Side-chain swaps in a nanobody against a Nitrospira SET domain protein

The starting design is a 112-residue nanobody that sits against a SET domain-containing protein from Nitrospira, using both its CDR loops and its framework.

Target sequence: MEVKTSVIEGRGLYTKVPLRPRQKIGEYEGERISQREGRRRAKIQKWIAIVEVNNGKSIDGAEETTGFRFINHSCTPNTFMRIIGERAEFYALHPIKAGTELTLDYGDSHHNGELACTCGSRKCRKFL

Starting nanobody: EVQLVESGGGLVQAGGSLRLSCVASGITLSRYYRAWYRQPPGNERDWVATIGRRSTIYADSVKGRFTVSRDNAKNTLYLQMNSLEPEDTATYYCWDAYNDIWGQGTLVTVSS

This is the structural model for those sequences.
């Protein structure tokens, strides 16, 4: 994986290798916190890096180094996120060529749109 | 309990059409990614098409001939297959991305 300038917005996450359909790409890494604390931080982070997971928990990826906090939104994404317990995992939706920017539909989280974005920010890059 | 059940397979002549159905239970089809895959005899399972909330993407080999649609009231995903060729012969599977589950498959045989 590689973070570099995006044609979509700012920086983006790119794959260095071809990805097969349904291939696990990686996991969202970061500080494990309560859902309440995650929502509190989301109100003050300029670039929200909070991913809500199961069991009333969240992951704060503000300091993560794997690059998944840079994955950009697309209405025609090539990845999806699956919440498995207290982990958030990324998978390929279809074949992806090397050098392709990885994208996610931010509205297709495991919450099915049941958790509202709490920050209200015009620049929110929230994973739901 | 989440289940996917494919139907509509059968024998069809080249150039013909067939519509497959995938009925889902225990999940709401409209909110999650679904896909069609196929496994030709003696081969690996190949990706055919993926449908999301706002988009559908097709493998190059079926683009223009196959169409995926859904009926949310019936919780059913469809695969309309037109201009069928013998190379389309395969067992066709429905896949749910969220739960990582497969249906049992439905066999399509295209004769020349």
């Amino acid at each position: 994986m590689e973070v570099k300038t995006s044609v979509i917005e700012g920086r983006g996450l790119y794959t260095k290798v071809p990805l097969r359909p349904r291939q696990k790409i990686g996991e969202y890494e970061g500080e494990r916190i309560s859902q309440r604390e995650g929502r509190r931080r989301a109100k003050i982070q300029k670039w929200i890096a909070i991913v809500e997971v199961n069991n009333g928990k969240s992951i704060d990826g503000a300091e993560e180094t794997t690059g998944f906090r840079f994955i950009n939104h697309s209405c025609t994404p090539n990845t999806f996120m699956r919440i498995i317990g207290e982990r958030a995992e990324f998978y390929a939706l279809h074949p992806i060529k090397a050098g392709t920017e990885l994208t996610l539909d931010y509205g297709d989280s495991h919450h099915n749109g049941e958790l509202a974005c709490t920050c209200g920010s015009r620049k929110c890059r929230k994973f739901l | 309990e989440v289940q996917l059940v494919e139907s509509g397979g059968g024998l069809v002549q080249a150039g013909g059409s067939l519509r497959l159905s995938c009925v889902a239970s225990g999940i709401t089809l409209s909110r999650y990614y679904r896909a069609w895959y196929r496994q030709p005899p003696g081969n690996e399972r190949d990706w055919v098409a993926t449908i999301g909330r706002r988009s559908t993407i097709y493998a190059d080999s079926v683009k223009g001939r196959f169409t995926v649609s859904r009926d949310n009231a019936k919780n059913t995903l469809y695969l309309q297959m037109n201009s069928l060729e013998p190379e389309d012969t395969a067992t066709y599977y429905c896949w749910d991305a969220y739960n990582d589950i497969w249906g049992q498959g439905t066999l399509v045989t295209v004769s020349s």

Residues are numbered sequentially along each chain, not by an antibody scheme. Binder Y33, W95 and A97 gather around target F80, while the backbone of CDR3 hydrogen-bonds to target R82. Framework residues Y37, W47 and W102 cover target P21, R22, H94 and P95. In CDR2, R53 and R54 form salt bridges with target D108 and D105, respectively.

All structures and binding outcomes here are computed, not measured. Each mutant is compared with the parent sequence, the best design so far, and swaps always name binder residues.

1. What does S55P+D100N do? Prediction: The modelled interaction gets much weaker. In the parent, S55 touches target T76 and D100 touches target R82, but the mutant cannot be placed reliably. Proline may strain CDR2, or removing a negative charge beside arginine may be costly.

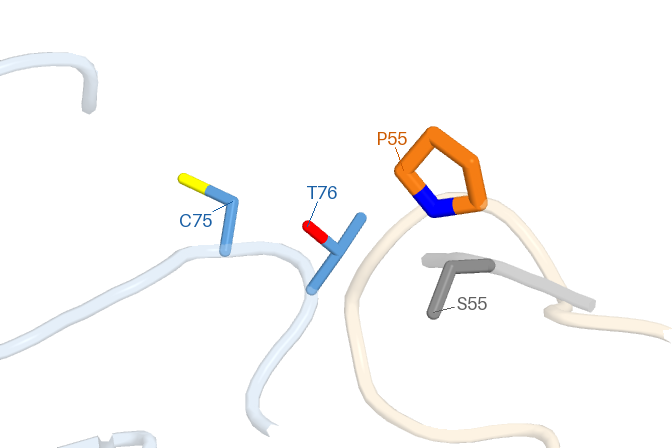
S55P near target C75 and T76, with the old side chain gray, the new one orange and target residues blue. Each close-up shows one of several predicted models, with close polar atoms joined by dashes; the description keeps to bonds found in a majority of the models.

2. How does I57E+Y98F fare? Prediction: It is expected to help, and becomes the parent sequence. Position 57 stays against target H94, which may prefer a polar neighbor. Position 98 loses its backbone hydrogen bond to target R82, and binder R54 its salt bridge to target D105, so the contacts do not readily explain the gain.

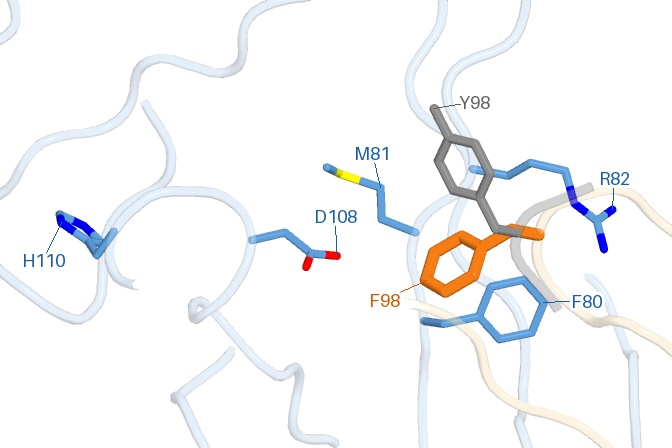
Y98F with target F80, R82 and D108.

3. What follows from S55R? Prediction: The mutant is predicted to bind worse. Arginine touches target T76 as serine does. Binder Y33 gains a hydrogen bond to target D105, and binder D100 a salt bridge to target R82, leaving the loss unexplained by contacts.

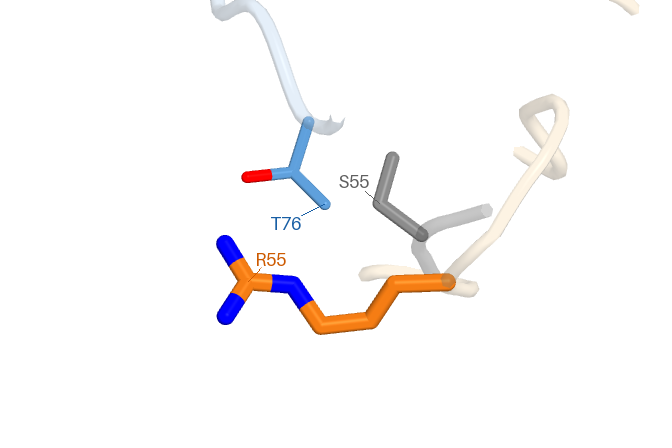
S55R beside target T76.

4. What about Y33S+R54L? Prediction: The predicted effect is strongly negative. Y33 lies against target P77, F80 and L93, whereas serine reaches only L93. L54 settles against target C75. At target R82, binder D100 gains a salt bridge but binder A97 loses its hydrogen bond. Lost ring packing is a plausible cause, though neither swap is isolated.

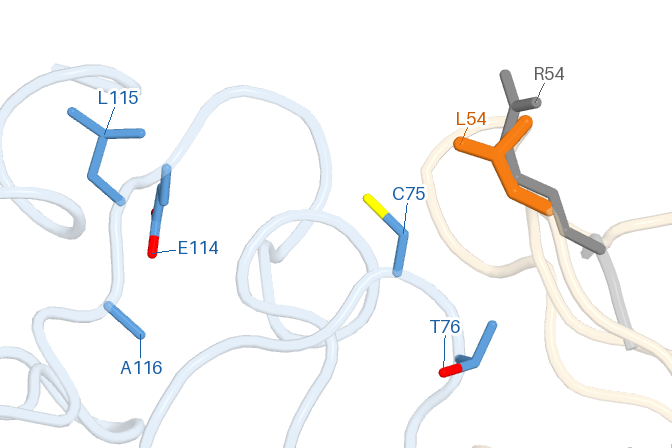
R54L near target C75 and T76.

5. Does S30N matter? Prediction: Computed affinity is about the same, and the parent stays. Neither side chain makes lasting contact with the target.

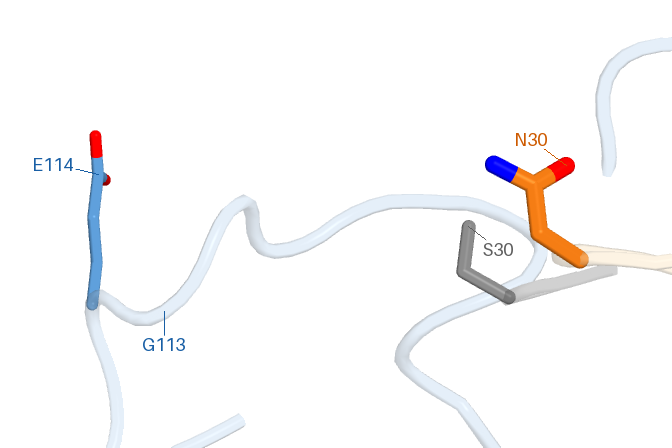
S30N with target G113 and E114.

6. How does R53K compare? Prediction: The modelled interaction is essentially unchanged, and the swap is not kept. Arginine forms salt bridges with target D105 and D108, which lysine only grazes. These bridges may therefore contribute little.

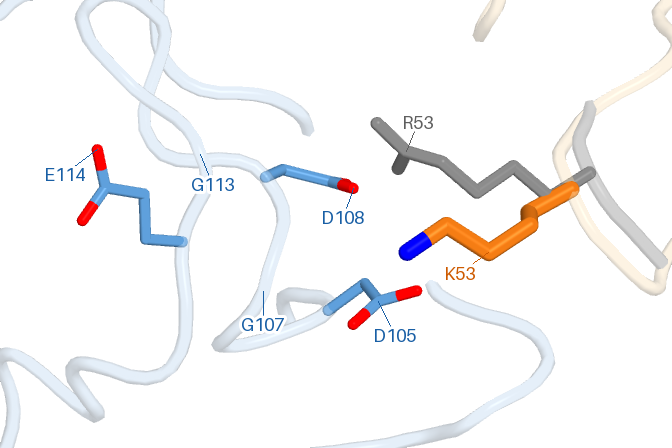
R53K near target D105 and D108.

7. What does R34Q change? Prediction: Predicted affinity is higher, and this mutant becomes the parent. Neither residue steadily touches the target, so any benefit is probably indirect, perhaps through loop shape or overall charge.

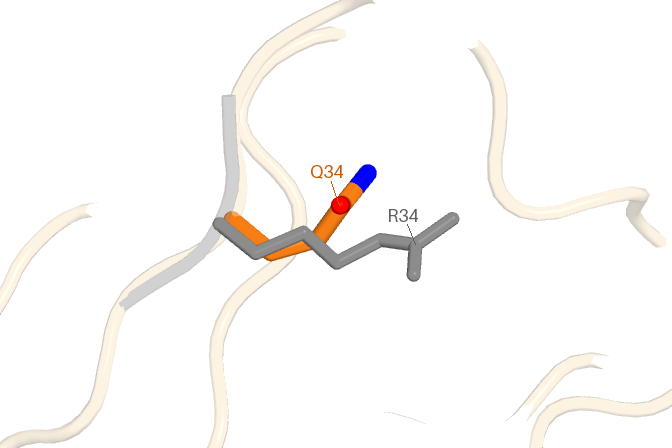
R34Q, with no target residue close enough to draw.

8. What happens with Y33L+D100W? Prediction: The predicted effect is neutral, and the parent stays. Leucine keeps target F80 and L93 but gives up tyrosine's contact with target P77 and hydrogen bond to target D108. W100 spreads beyond target R82 to R22, F80 and Y91, while binder T50 and A97 lose their hydrogen bonds. Added packing may offset the losses.

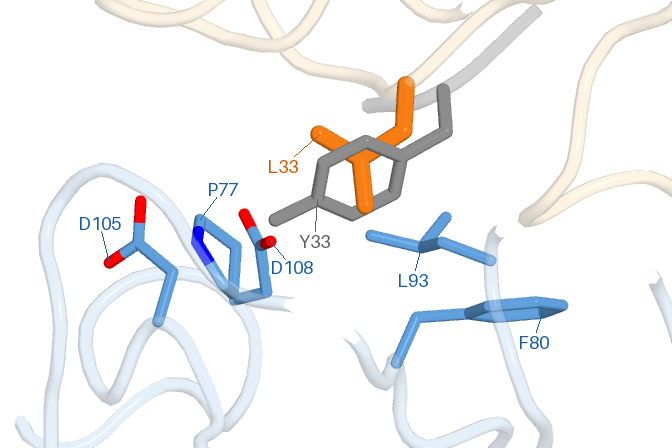
Y33L among target P77, F80, L93 and D108.

9. How does T28D+Y32G do? Prediction: The modelled interaction gets stronger, and both swaps carry forward. Position 28 has no steady target contact either way. Glycine removes Y32's contact with target D108, and binder F98 now rests on target F80. A more flexible CDR1 might let CDR3 settle, but neither swap can be credited alone.

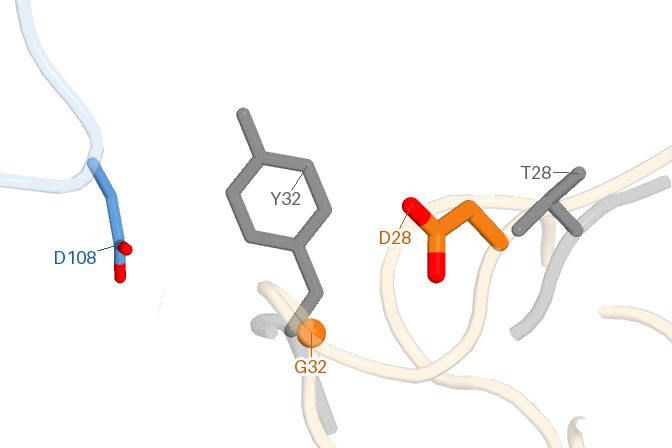
T28D+Y32G with target D108.

10. What comes of E57M+A97P? Prediction: It is expected to hurt badly. M57 still meets target H94, and P97 retains alanine's contacts with target F80 and R82. Elsewhere, binder Y33 trades target F80 for D105, and binder Y37 and T50 lose hydrogen bonds to target R22 and L93. The damage appears to spread beyond the swapped sites.

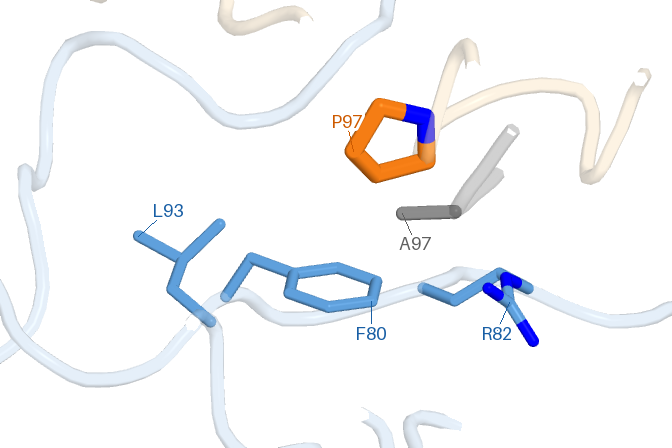
A97P beside target F80, R82 and L93.

11. And R31Y+R53F? Prediction: Predicted affinity is lower. The arginines lightly touch target D108 and D105. Y31 has no lasting contact, F53 merely brushes target R125, and binder Y33 leaves target F80. Positive charge may suit this acidic edge better than aromatic rings do.

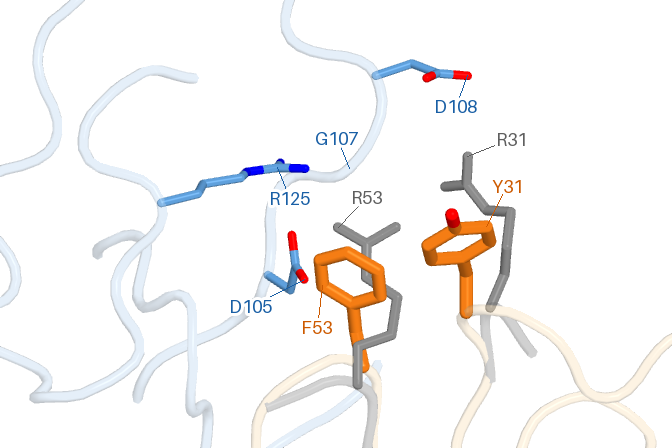
R31Y+R53F with target D105, D108 and R125.

12. What is the effect of Y33K+R53M? Prediction: The mutant is predicted to bind far worse. The parent's Y33 covers target P77, F80 and L93, and its R53 grazes target D105, but no dependable arrangement emerges after the swaps. Lysine's charge probably fits that hydrophobic patch poorly, although R53M may contribute.

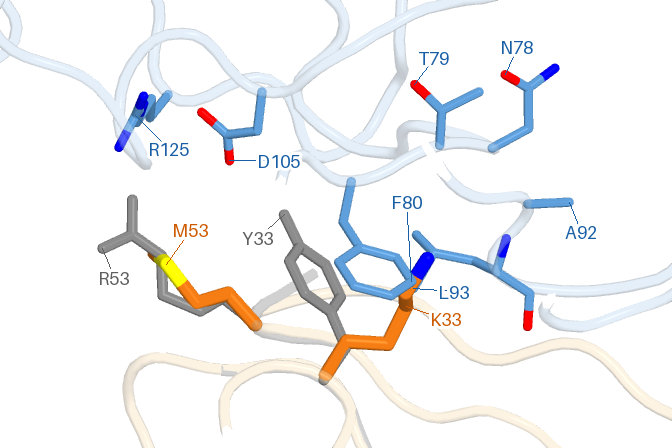
Y33K+R53M laid onto the parent's pose, near target F80, L93 and D105.

13. How does S55R+A97T turn out? Prediction: Computed affinity is much lower. Position 55 keeps target T76. T97 keeps target F80 but loses the backbone hydrogen bond to target R82, and binder Y33 slips off F80. At target R22, binder Y37 loses its hydrogen bond while binder D100 gains a salt bridge. Since S55R alone is unfavorable on an earlier parent, both swaps may matter.

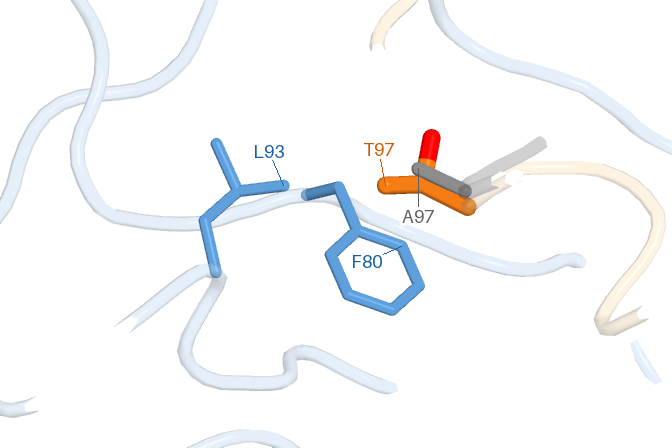
A97T near target F80 and L93, with the old binder laid onto the new pose.

14. What does R31Y+A97L bring? Prediction: The modelled interaction gets far weaker. Position 31 loses its light touch on target D108. Leucine preserves alanine's contacts, yet the nanobody shifts, parting its Y33 from target F80 and breaking the hydrogen bonds of its Y37 and T50. Extra bulk at 97 may pry the surfaces apart.

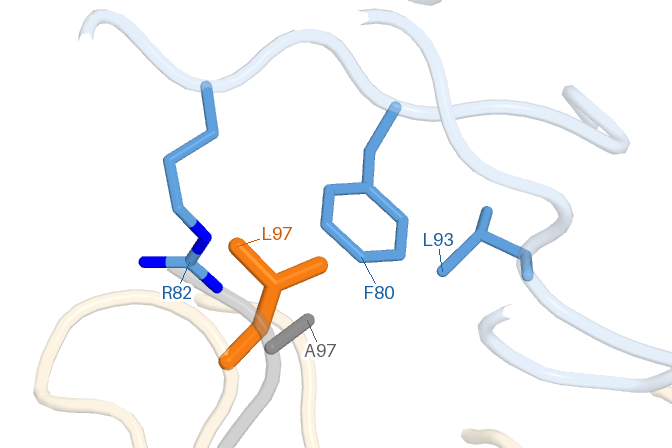
A97L with target F80, R82 and L93.

15. Does R31K make a difference? Prediction: Expected binding stays level, and the parent is retained. Lysine rests against target H111 instead of skimming target D108. With the charge preserved, this looks like an even trade.

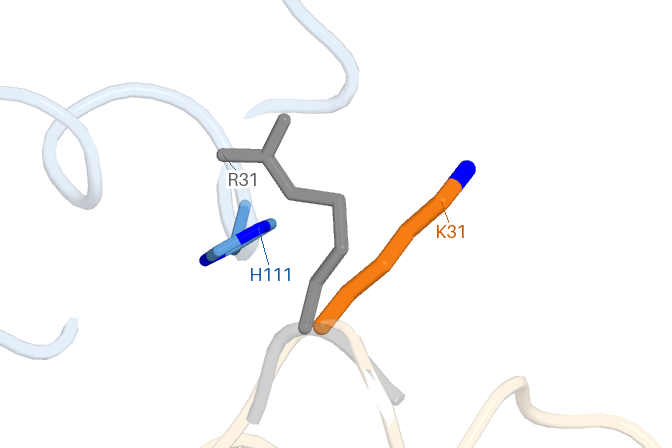
R31K beside target H111, with the old binder laid onto the new pose.

16. What does A97N do alone? Prediction: The predicted effect is negative. Asparagine maintains the contact with target F80 and the backbone hydrogen bond to target R82, but binder Y33 again loses F80. This single swap suggests that a larger residue at 97 displaces its neighbor.

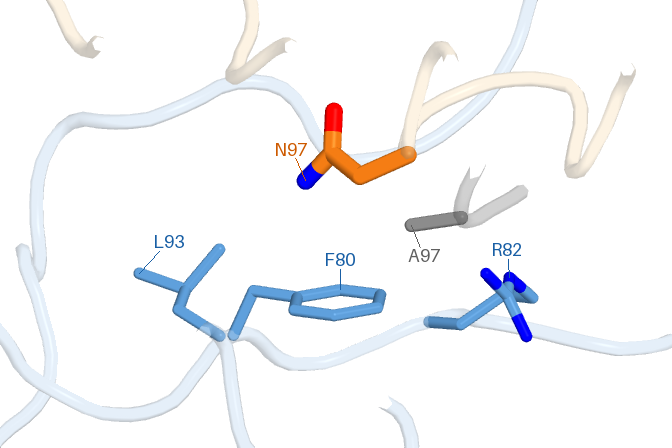
A97N near target F80, R82 and L93.

17. How does A97I+D100E compare? Prediction: Predicted affinity is far lower. Isoleucine adds contact with target L93, while E100 gains a salt bridge and binder F98 a backbone hydrogen bond, both to target R82. However, binder Y33 and W95 both lose target F80, which seems to outweigh those additions.

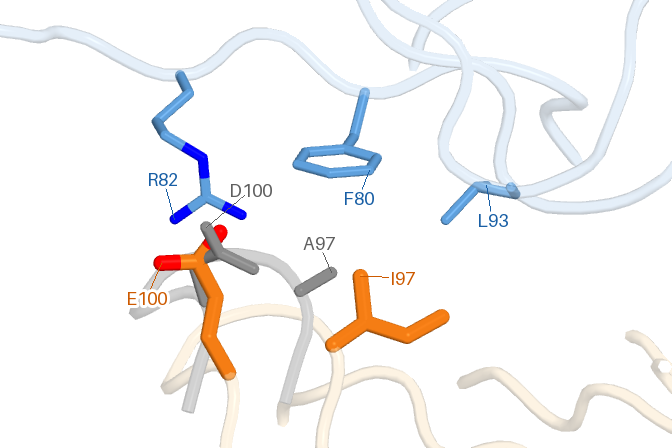
A97I+D100E with target F80, R82 and L93.

The best design is mutant 9, which carries T28D+Y32G+R34Q+I57E+Y98F. It is predicted to bind far better than the start, and its interface is modelled with confidence.

Final nanobody: EVQLVESGGGLVQAGGSLRLSCVASGIDLSRGYQAWYRQPPGNERDWVATIGRRSTEYADSVKGRFTVSRDNAKNTLYLQMNSLEPEDTATYYCWDAFNDIWGQGTLVTVSS

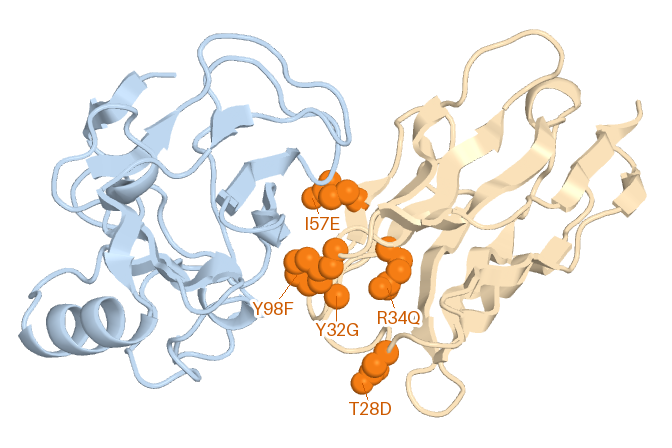
The final complex, with the target pale blue, the binder pale orange and side chains that differ from the start as orange spheres.

The predictions favor a snug hydrophobic cluster around target F80, built from binder Y33, W95, A97 and F98. Alanine suits position 97: every mutant with something larger there separates binder Y33 from target F80 and fares worse. Position 33 appears to need a sizeable uncharged side chain, with leucine tolerated in the company of D100W.

Around this core, the favored design keeps aromatic Y37 and W102 against target R22, and W47 against target P21, H94 and P95. It also holds hydrogen bonds from T50 to the backbone of target L93 and from the A97 backbone to target R82. At the rim, the predictions favor a small S55 by target T76, and probably positive residues at binder 31 and 53. They also favor binder Q34 and the pairs E57 with F98 and D28 with G32, though direct contacts explain little of that benefit. Above all, they argue against adding bulk or new salt bridges at the expense of the packing around target F80.